# Fitting a nanobody to an acidic face of acyl carrier protein

How can a binder cover hydrophobic side chains when they lie right beside carboxylates? Burying the former is favorable, but stripping water from the latter is costly unless something replaces its hydrogen bonds. That was the problem posed by this site on an acyl carrier protein from Pseudomonadota. Every structure and binding effect described here was computed, and none was measured.

The target: MRTATLTDTTLTAPALPEIRAFIVENFLLGKDSGFDNSESLLESGIIDSTGIMHVVAFLEERFGIAVDDDDMIADNLESVDRIASFVDRKQELRNAA

The starting nanobody: EVQLVESGGGLVQPGGSLRLSCAASGFTFVLSIMSWVRQAPGKGLEWIGRIAFLGSTKYNPSLKSLVTISRDNSKNTLYLQMNSLRAEDTATYYCAKLAGDSDDPDTVSGYDYWGQGTTVTVSS

Computed backbone of the complex, before any changes:
């Protein structure tokens, strides 16, 4: 029996740790500053607008999703938490197709 | 505080061209879908079009041949280029920011912050 448990339905997506690790490795030289997953990556200066494109490329390659220009909004991409939620939503839409 | 300030309006002759600007501050401009909307005297709001982060646009089909929306993310500035202007293009032109939770970017109701507008008058 492969019925999902309660933990399988939570918002703590498997993508979040990989997204955080990518940010730390590629923008913080591997040194985790302890930034909050809800913190704005752009306002904090962790990434810039060019960095957004780097993140998008990673998401497309690692998680097999398509990120359209219209998806590149703060609600989807401004923090690790938002990126993780965005990836989950995109994977749900991809799987339903 | 979100601020949107339009400029570049004025009197222009029929057939003329005009470029409007919108200076944005107080929000993450680069990660915002931006739009232009106009209101002719005595008329309702008319959505002109919108532009996303990398410059992809969608336009009101009735205006598509007359307008070009662009953005300069390094200057936090949105632009509207208008060509071949006619008397019916006389209006107050507003820039607007899409609400973060909106799923309807192609209508005026999806936009939560608006500028004061800049007035364009097309007259001989």
């Amino acid at each position: 029996m492969r019925t999902a448990t309660l933990t399988d339905t939570t918002l703590t997506a498997p993508a979040l740790p990989e997204i955080r690790a990518f940010i730390v490795e590629n923008f913080l030289l591997g040194k985790d500053s302890g930034f909050d997953n809800s913190e704005s990556l752009l306002e904090s200066g962790i990434i810039d607008s060019t960095g957004i494109m780097h993140v998008v490329a990673f998401l497309e390659e690692r998680f097999g999703i398509a990120v359209d220009d219209d998806d590149m909004i703060a609600d989807n991409l401004e923090s690790v938490d938002r990126i993780a939620s965005f990836v989950d939503r995109k994977q749900e839409l991809r799987n339903a197709a | 505080e979100v601020q949107l300030v339009e400029s570049g309006g004025g009197l222009v002759q029929p057939g003329g061209s005009l470029r409007l600007s919108c200076a944005a501050s107080g929000f993450t401009f680069v990660l915002s879908i931006m739009s232009w909307v106009r209101q002719a005297p005595g008329k309702g709001l008319e959505w002109i079009g919108r532009i996303a982060f990398l410059g992809s646009t969608k336009y009101n089909p009735s205006l598509k041949s007359l307008v070009t929306i662009s953005r300069d993310n390094s200057k936090n500035t949105l632009y509207l280029q208008m060509n071949s202007l006619r008397a019916e293009d006389t209006a107050t032109y507003y820039c607007a920011k899409l609400a973060g939770d909106s799923d309807d970017p192609d209508t005026v109701s999806g936009y939560d912050y608006w500028g004061q507008g800049t007035t364009v008058t097309v007259s001989s």

Numbering runs sequentially along each chain, not by an antibody scheme, and residues are the binder's unless marked as the target's.

In the starting model, L31 of CDR1 lay against target L42, I52, I73, A74 and E78, with a main-chain hydrogen bond to that alanine. T28 hydrogen-bonded to target E78, and I33 touched target D70 and I73. In CDR2, R50 formed a salt bridge with target D70, while F53 and L54 covered target M53 and M72. A52 rested against target D69, which took hydrogen bonds from the backbone of F53 through S56.

## 1. A52T/S56T

The predicted interface after A52T/S56T was plausibly as stable as before. Both CDR2 threonines hydrogen-bonded to target D69, but the backbone from F53 through position 56 let go of it. The gain at position 52 may simply have offset that loss. The starting design stayed in place.

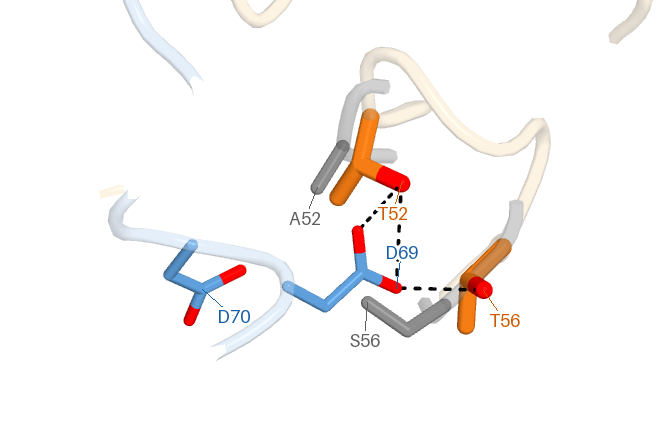
A52T/S56T beside target D69 and D70, with old side chains in gray, new ones in orange and target residues in blue. The close-ups each come from a single predicted structure, whose polar contacts are dashed; the discussion ignores those that don't recur across predictions.

## 2. T28N/L31I

As a variant of the starting design, T28N/L31I was predicted to be a far weaker binder. The mutant could not be placed reliably, so its contacts were unknown. Isoleucine branches closer to the backbone than leucine and may have fitted the hydrophobic patch poorly, though losing the bond from T28 to target E78 could also have mattered.

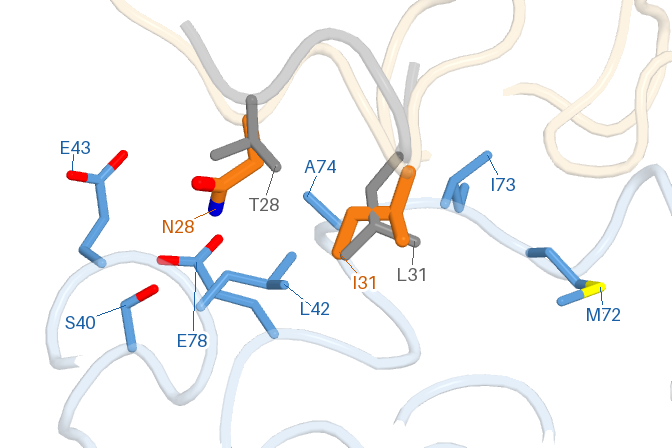
T28N/L31I with target L42, I73, A74 and E78.

## 3. D101S/D103K

Upon D101S/D103K, the complex was predicted to form more readily. In CDR3, D101 had only grazed target D75, whereas serine settled against it and hydrogen-bonded through both backbone and side chain. Position 103 had no lasting contact before or after. Replacing a repelling carboxylate with a hydroxyl was a likely benefit, but the lysine might also have helped at a distance. Both swaps were carried forward.

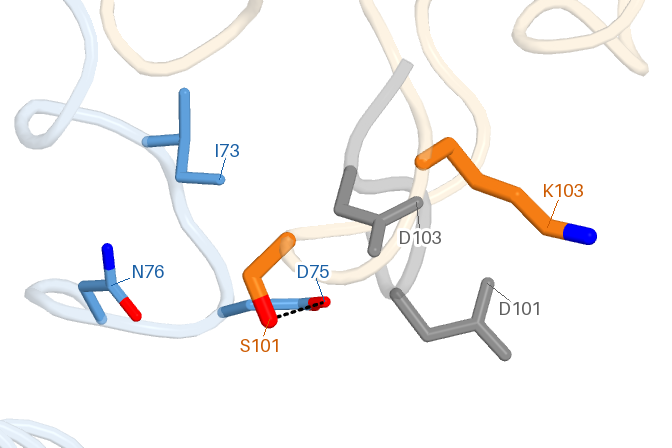
D101S/D103K near target I73, D75 and N76, with the old binder laid onto the new pose.

## 4. A52T/L54F

The A52T/L54F mutant's predicted affinity probably stayed level with the best design so far. Phenylalanine covered target M53, D69 and M72 as leucine had, suggesting room for a larger hydrophobic group. T52 again bonded to target D69 while the loop's backbone bonds disappeared. Neither swap was kept.

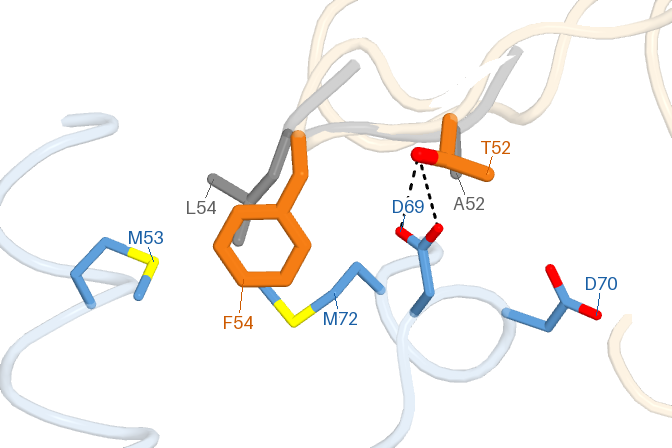
A52T/L54F with target M53, D69, D70 and M72.

## 5. A52S/S101D

After A52S/S101D, the modelled interface was plausibly less stable. The restored aspartate reached target R89 for a salt bridge, but gave up its hydrogen bonds to target D75 and set a like charge beside it. S52 bonded to target D69, while the backbones of F53, G55 and S56 released it. Either disturbance could have explained the decline.

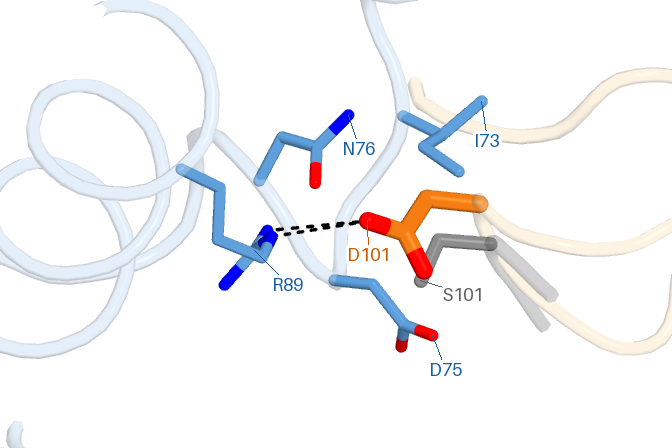
S101D among target I73, D75, N76 and R89.

## 6. V30I/S109G

V30I/S109G was predicted to bind about as well as the best design so far. In CDR1, isoleucine leaned on target L42 and S49, which valine had scarcely reached. Position 109 in CDR3 had no steady partner with either residue. The added contact brought no evident advantage, and the swaps were left behind.

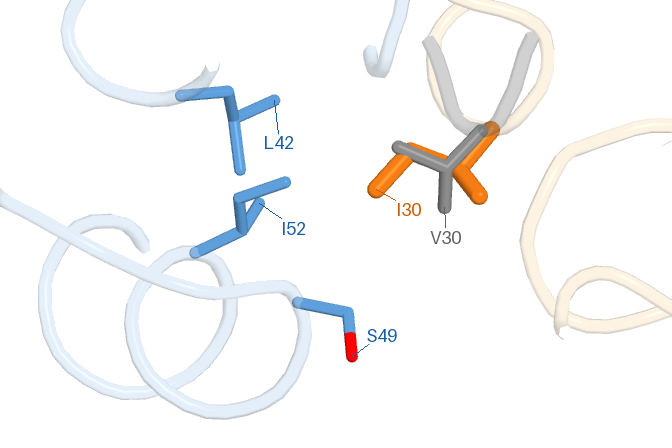
V30I beside target L42, S49 and I52.

## 7. L54K/G100N

With L54K/G100N, the complex was expected to form less readily. Lysine preserved leucine's contacts with target M53, D69 and M72, and N100 in CDR3 only brushed target D75. However, neighboring S101 lost its hydrogen bonds to that aspartate, and I33 slipped off target D70. Glycine may have allowed the loop shape that S101 needed, although a charge beside the methionines could also have been costly.

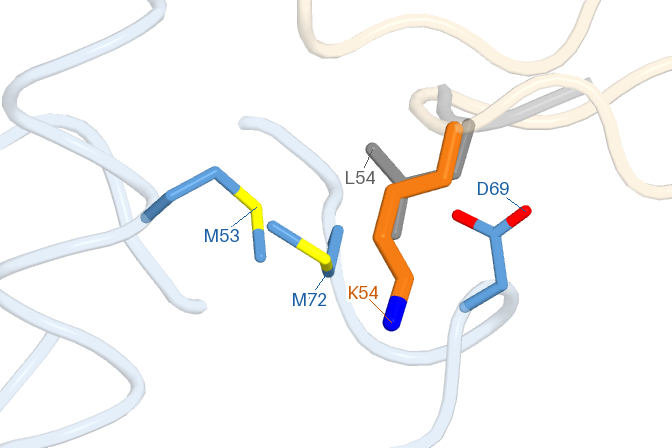
L54K against target M53, D69 and M72.

## 8. A52S/L98E

The computed affinity of A52S/L98E probably sank below that of the best design so far. S52 hardly met target D69, and F53 and L54 lost their backbone bonds to it, though T28 gained contact with target E78. Position 98 in CDR3 made no steady contact either way, so any harm from glutamate was presumably indirect, perhaps through loop shape or long-range repulsion.

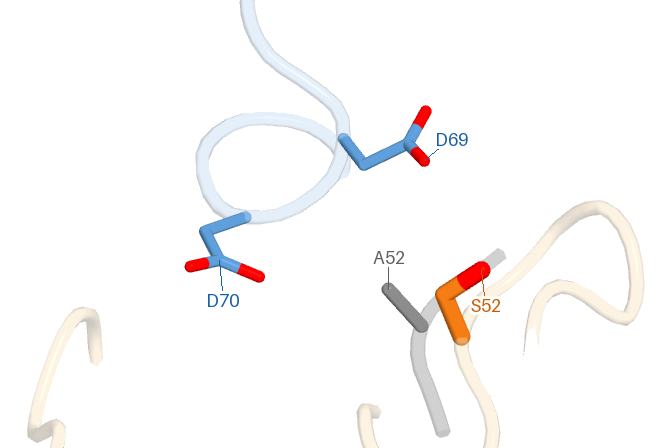
A52S near target D69 and D70.

## 9. I33D/R50N

The predicted interface after I33D/R50N was plausibly far less stable, and no dependable binding mode emerged. I33 had rested on target D70 and I73, and R50 had paired with that same aspartate. Together the swaps removed a positive partner and introduced a negative neighbor, which likely turned attraction into repulsion.

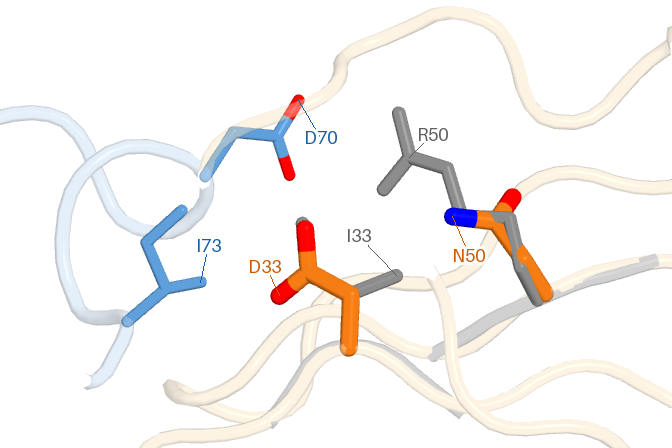
I33D/R50N by target D70 and I73, with the mutant laid onto the earlier design's pose.

## 10. L31D/F53L

Compared with the best design so far, L31D/F53L was a much weaker predicted binder, with no trustworthy placement. L31 had been nestled among target L42, I52, I73, A74 and L77, where a carboxylate would be expensive to bury. The swap at position 53 also removed an aromatic ring from target S49, I52 and M72, and its share of the damage could not be separated.

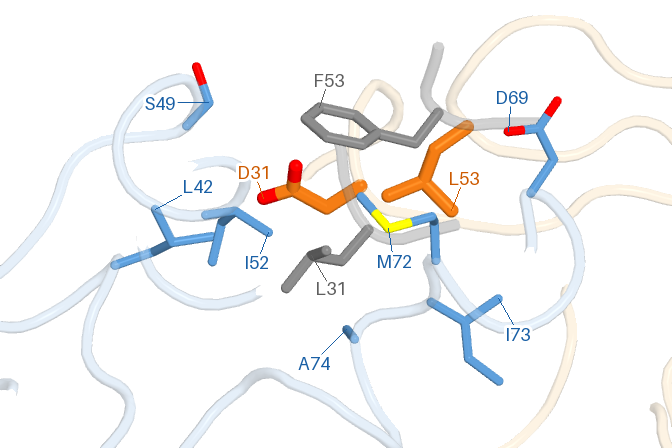
L31D/F53L with target L42, S49, I52, M72 and I73.

## 11. R50H/A52N

Upon R50H/A52N, the modelled complex formed far less readily. Both new side chains hydrogen-bonded to target D70, but the salt bridge was gone. F53 and L54 also lost their backbone bonds to target D69, and L31 left target L77. Histidine, shorter than arginine and mostly neutral, seemed a poor replacement, and asparagine may have crowded the loop.

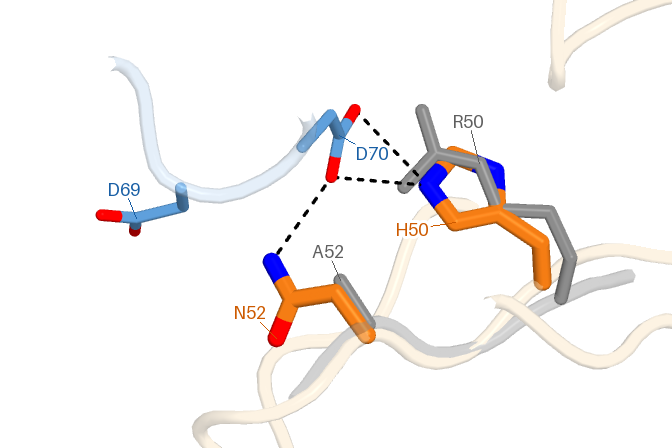
R50H/A52N facing target D69 and D70.

## 12. R50N/G55Y

The R50N/G55Y mutant's predicted affinity probably fell below that of the best design so far. Neither new residue held on to the target, and the backbone bonds from positions 53 and 55 to target D69 vanished. K58 took over the salt bridge to target D70, which may have cushioned the loss of arginine. Glycine's flexibility may also have suited this turn better than tyrosine's bulk.

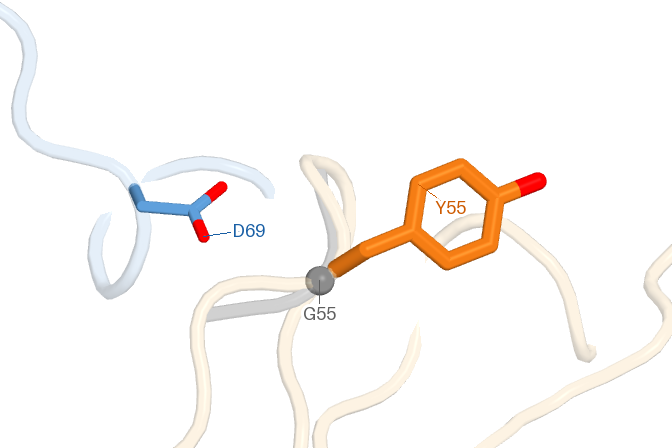
G55Y near target D69.

## 13. L31S/A52N

After L31S/A52N, the computed interface was plausibly much less stable. The mutant found no convincing orientation, leaving only the old contacts as a guide. Small, polar serine was unlikely to fill leucine's place beside target L42, I52 and I73. Asparagine at position 52, next to target D69, had already appeared in one steep decline, so both swaps were suspect.

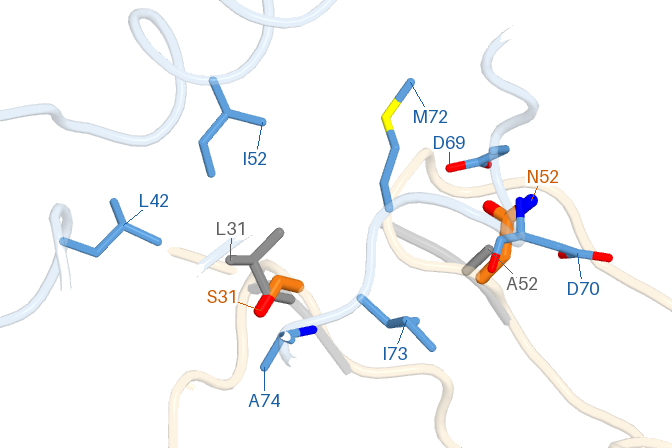
L31S/A52N near target L42, I52, D69 and I73, with the mutant laid onto the earlier design's pose.

## 14. T28H/S32Y

As a variant of the best design so far, T28H/S32Y was a weaker binder in the prediction. Histidine still touched target L42 but lacked threonine's hydrogen bond to target E78. Tyrosine lay against target A74, where serine had merely skimmed target M72. Meanwhile L31 lost target L77 and F53 lost target I52, suggesting that the bulkier CDR1 had unsettled the hydrophobic fit.

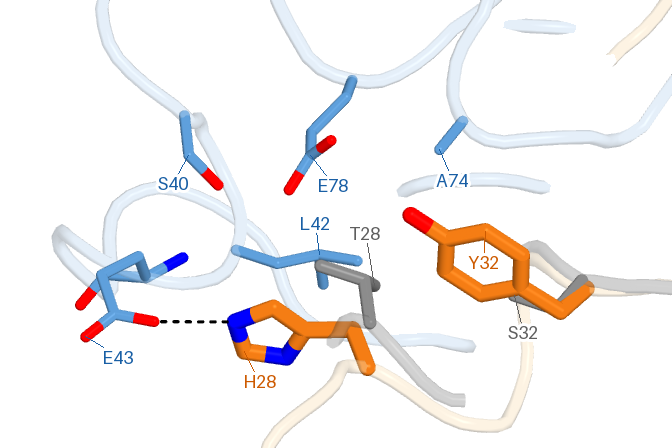
T28H/S32Y with target L42, A74 and E78.

## 15. L31V/S101N

With L31V/S101N, the complex was predicted to form far less readily, and its geometry was too uncertain to interpret. Valine was hydrophobic but perhaps too short to reach as deeply toward target L42 and I52. Asparagine may also have failed to reproduce serine's bonds to target D75. Like every earlier mutant lacking L31, this one fell steeply, though always with a second swap present.

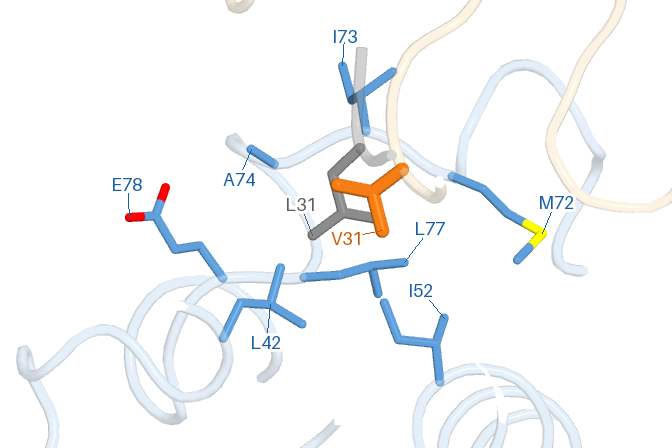
L31V among target L42, I52, I73, A74 and L77.

## 16. L54D/S56R

The expected affinity of L54D/S56R probably dropped far below that of the best design so far. No reliable complex was obtained. L54 had covered target M53 and M72 right beside target D69, so aspartate likely brought repulsion as well as lost packing. Arginine offered a complementary charge, but may have been too long to replace serine's close hydrogen bond to target D69.

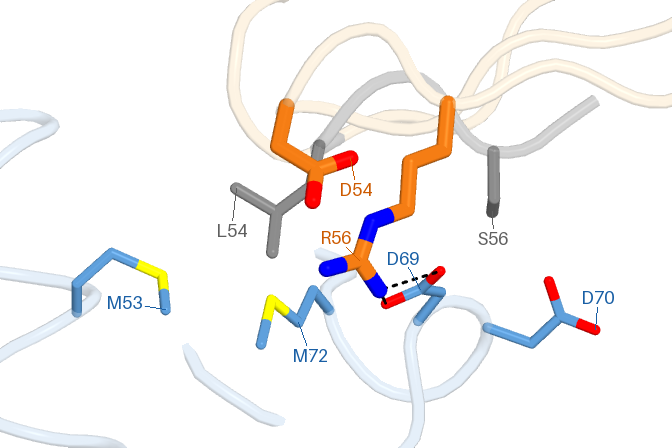
L54D/S56R with target M53, D69, D70 and M72.

## 17. A52I/F53E

The modelled interface after A52I/F53E was plausibly far less stable, and the binder's position was left unresolved. Glutamate replaced a ring that had lain on target I52 and M72, and added negative charge to the loop around target D69. Isoleucine may have compounded this by overfilling alanine's space.

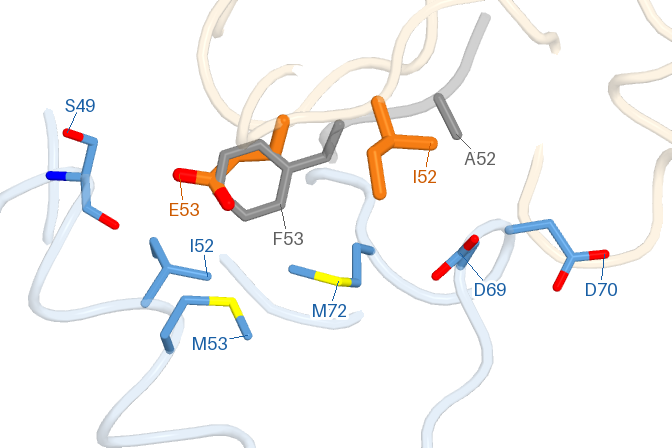
A52I/F53E near target S49, I52, D69 and M72.

## 18. S32E/S101H

S32E/S101H was predicted to be a far weaker binder than the best design so far. Yet histidine kept the hydrogen bonds to target D75 and added contact with target R89, while E32 only grazed target I73 and A74. In CDR2, G55 lost its backbone bond to target D69 and S56 its packing there. The extra negative charge may have hurt, but the contacts did not explain so large a decline.

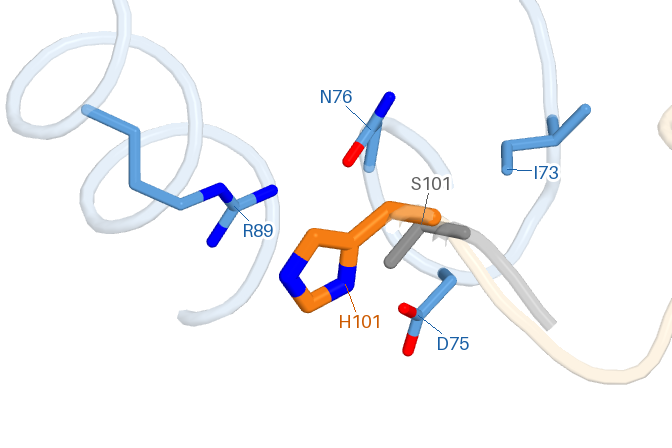
S101H beside target I73, D75, N76 and R89.

## 19. V30Y/S56T

Upon V30Y/S56T, the complex was predicted to form more readily. Tyrosine lay against target S49 and hydrogen-bonded to its backbone, which neither valine nor isoleucine had done. T56 preserved all of serine's interactions with target D69. L31 gained target M72 while leaving target L77 and E78, and T28 lost its bond to that glutamate. The tyrosine's new bond was an attractive explanation, but neither swap was tested alone. Both were carried forward.

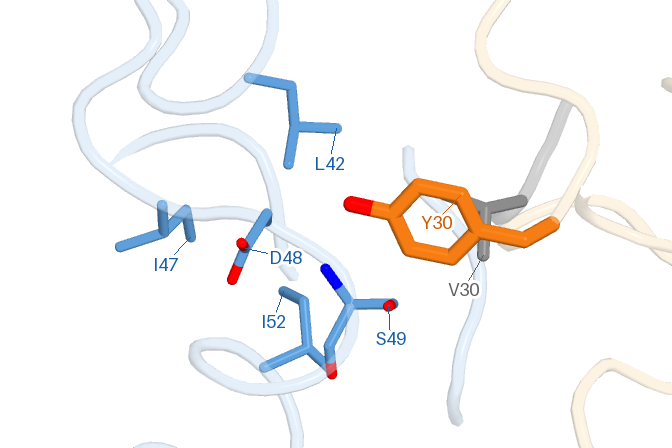
V30Y with target L42, I47, D48, S49 and I52.

## What this target wanted from a binder

The best design overall was mutant 19, which carried V30Y/S56T/D101S/D103K and was predicted to bind far better than the starting nanobody, with a confidently modelled interface.

Its sequence: EVQLVESGGGLVQPGGSLRLSCAASGFTFYLSIMSWVRQAPGKGLEWIGRIAFLGTTKYNPSLKSLVTISRDNSKNTLYLQMNSLRAEDTATYYCAKLAGSSKDPDTVSGYDYWGQGTTVTVSS

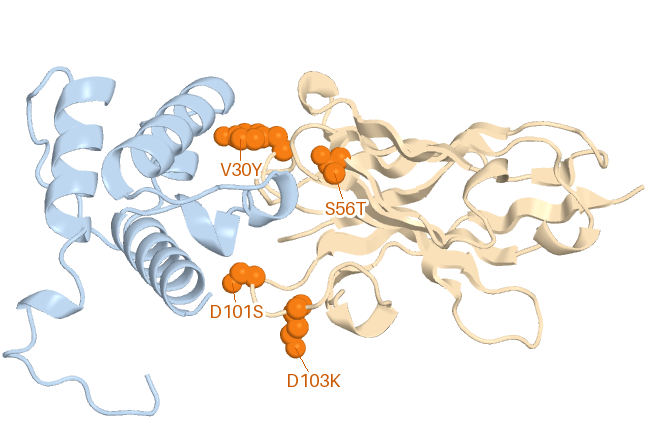
The whole final complex, with the target in pale blue, the binder in pale orange and the side chains of V30Y/S56T/D101S/D103K as orange spheres.

The predictions favored a closely fitted hydrophobic center. That meant leucine at position 31 against target L42, I52, M72, I73 and A74, with I33 alongside. It also meant phenylalanine at 53 and leucine or phenylalanine at 54 over target M53 and M72. At the rim, the favored design had tyrosine at 30, long enough to reach the backbone of target S49.

Around that center, they favored a suitable partner for each aspartate. Target D70 paired with arginine at 50, and target D75 with a small hydroxyl at 101, preceded by glycine. Target D69 was held by the CDR2 backbone, with alanine at 52, glycine at 55 and serine or threonine at 56. Threonine was tolerated at 52, but every replacement there came with lost backbone bonds.

The predictions disfavored mutants that replaced L31, even conservatively, that removed R50, or that added aspartate or glutamate to the binding loops. Because the swaps came in pairs, these preferences remained inferences about individual positions. Taken together, they pointed to a binder that kept the hydrophobic patch covered and met the surrounding carboxylates with hydrogen-bond donors or positive charge.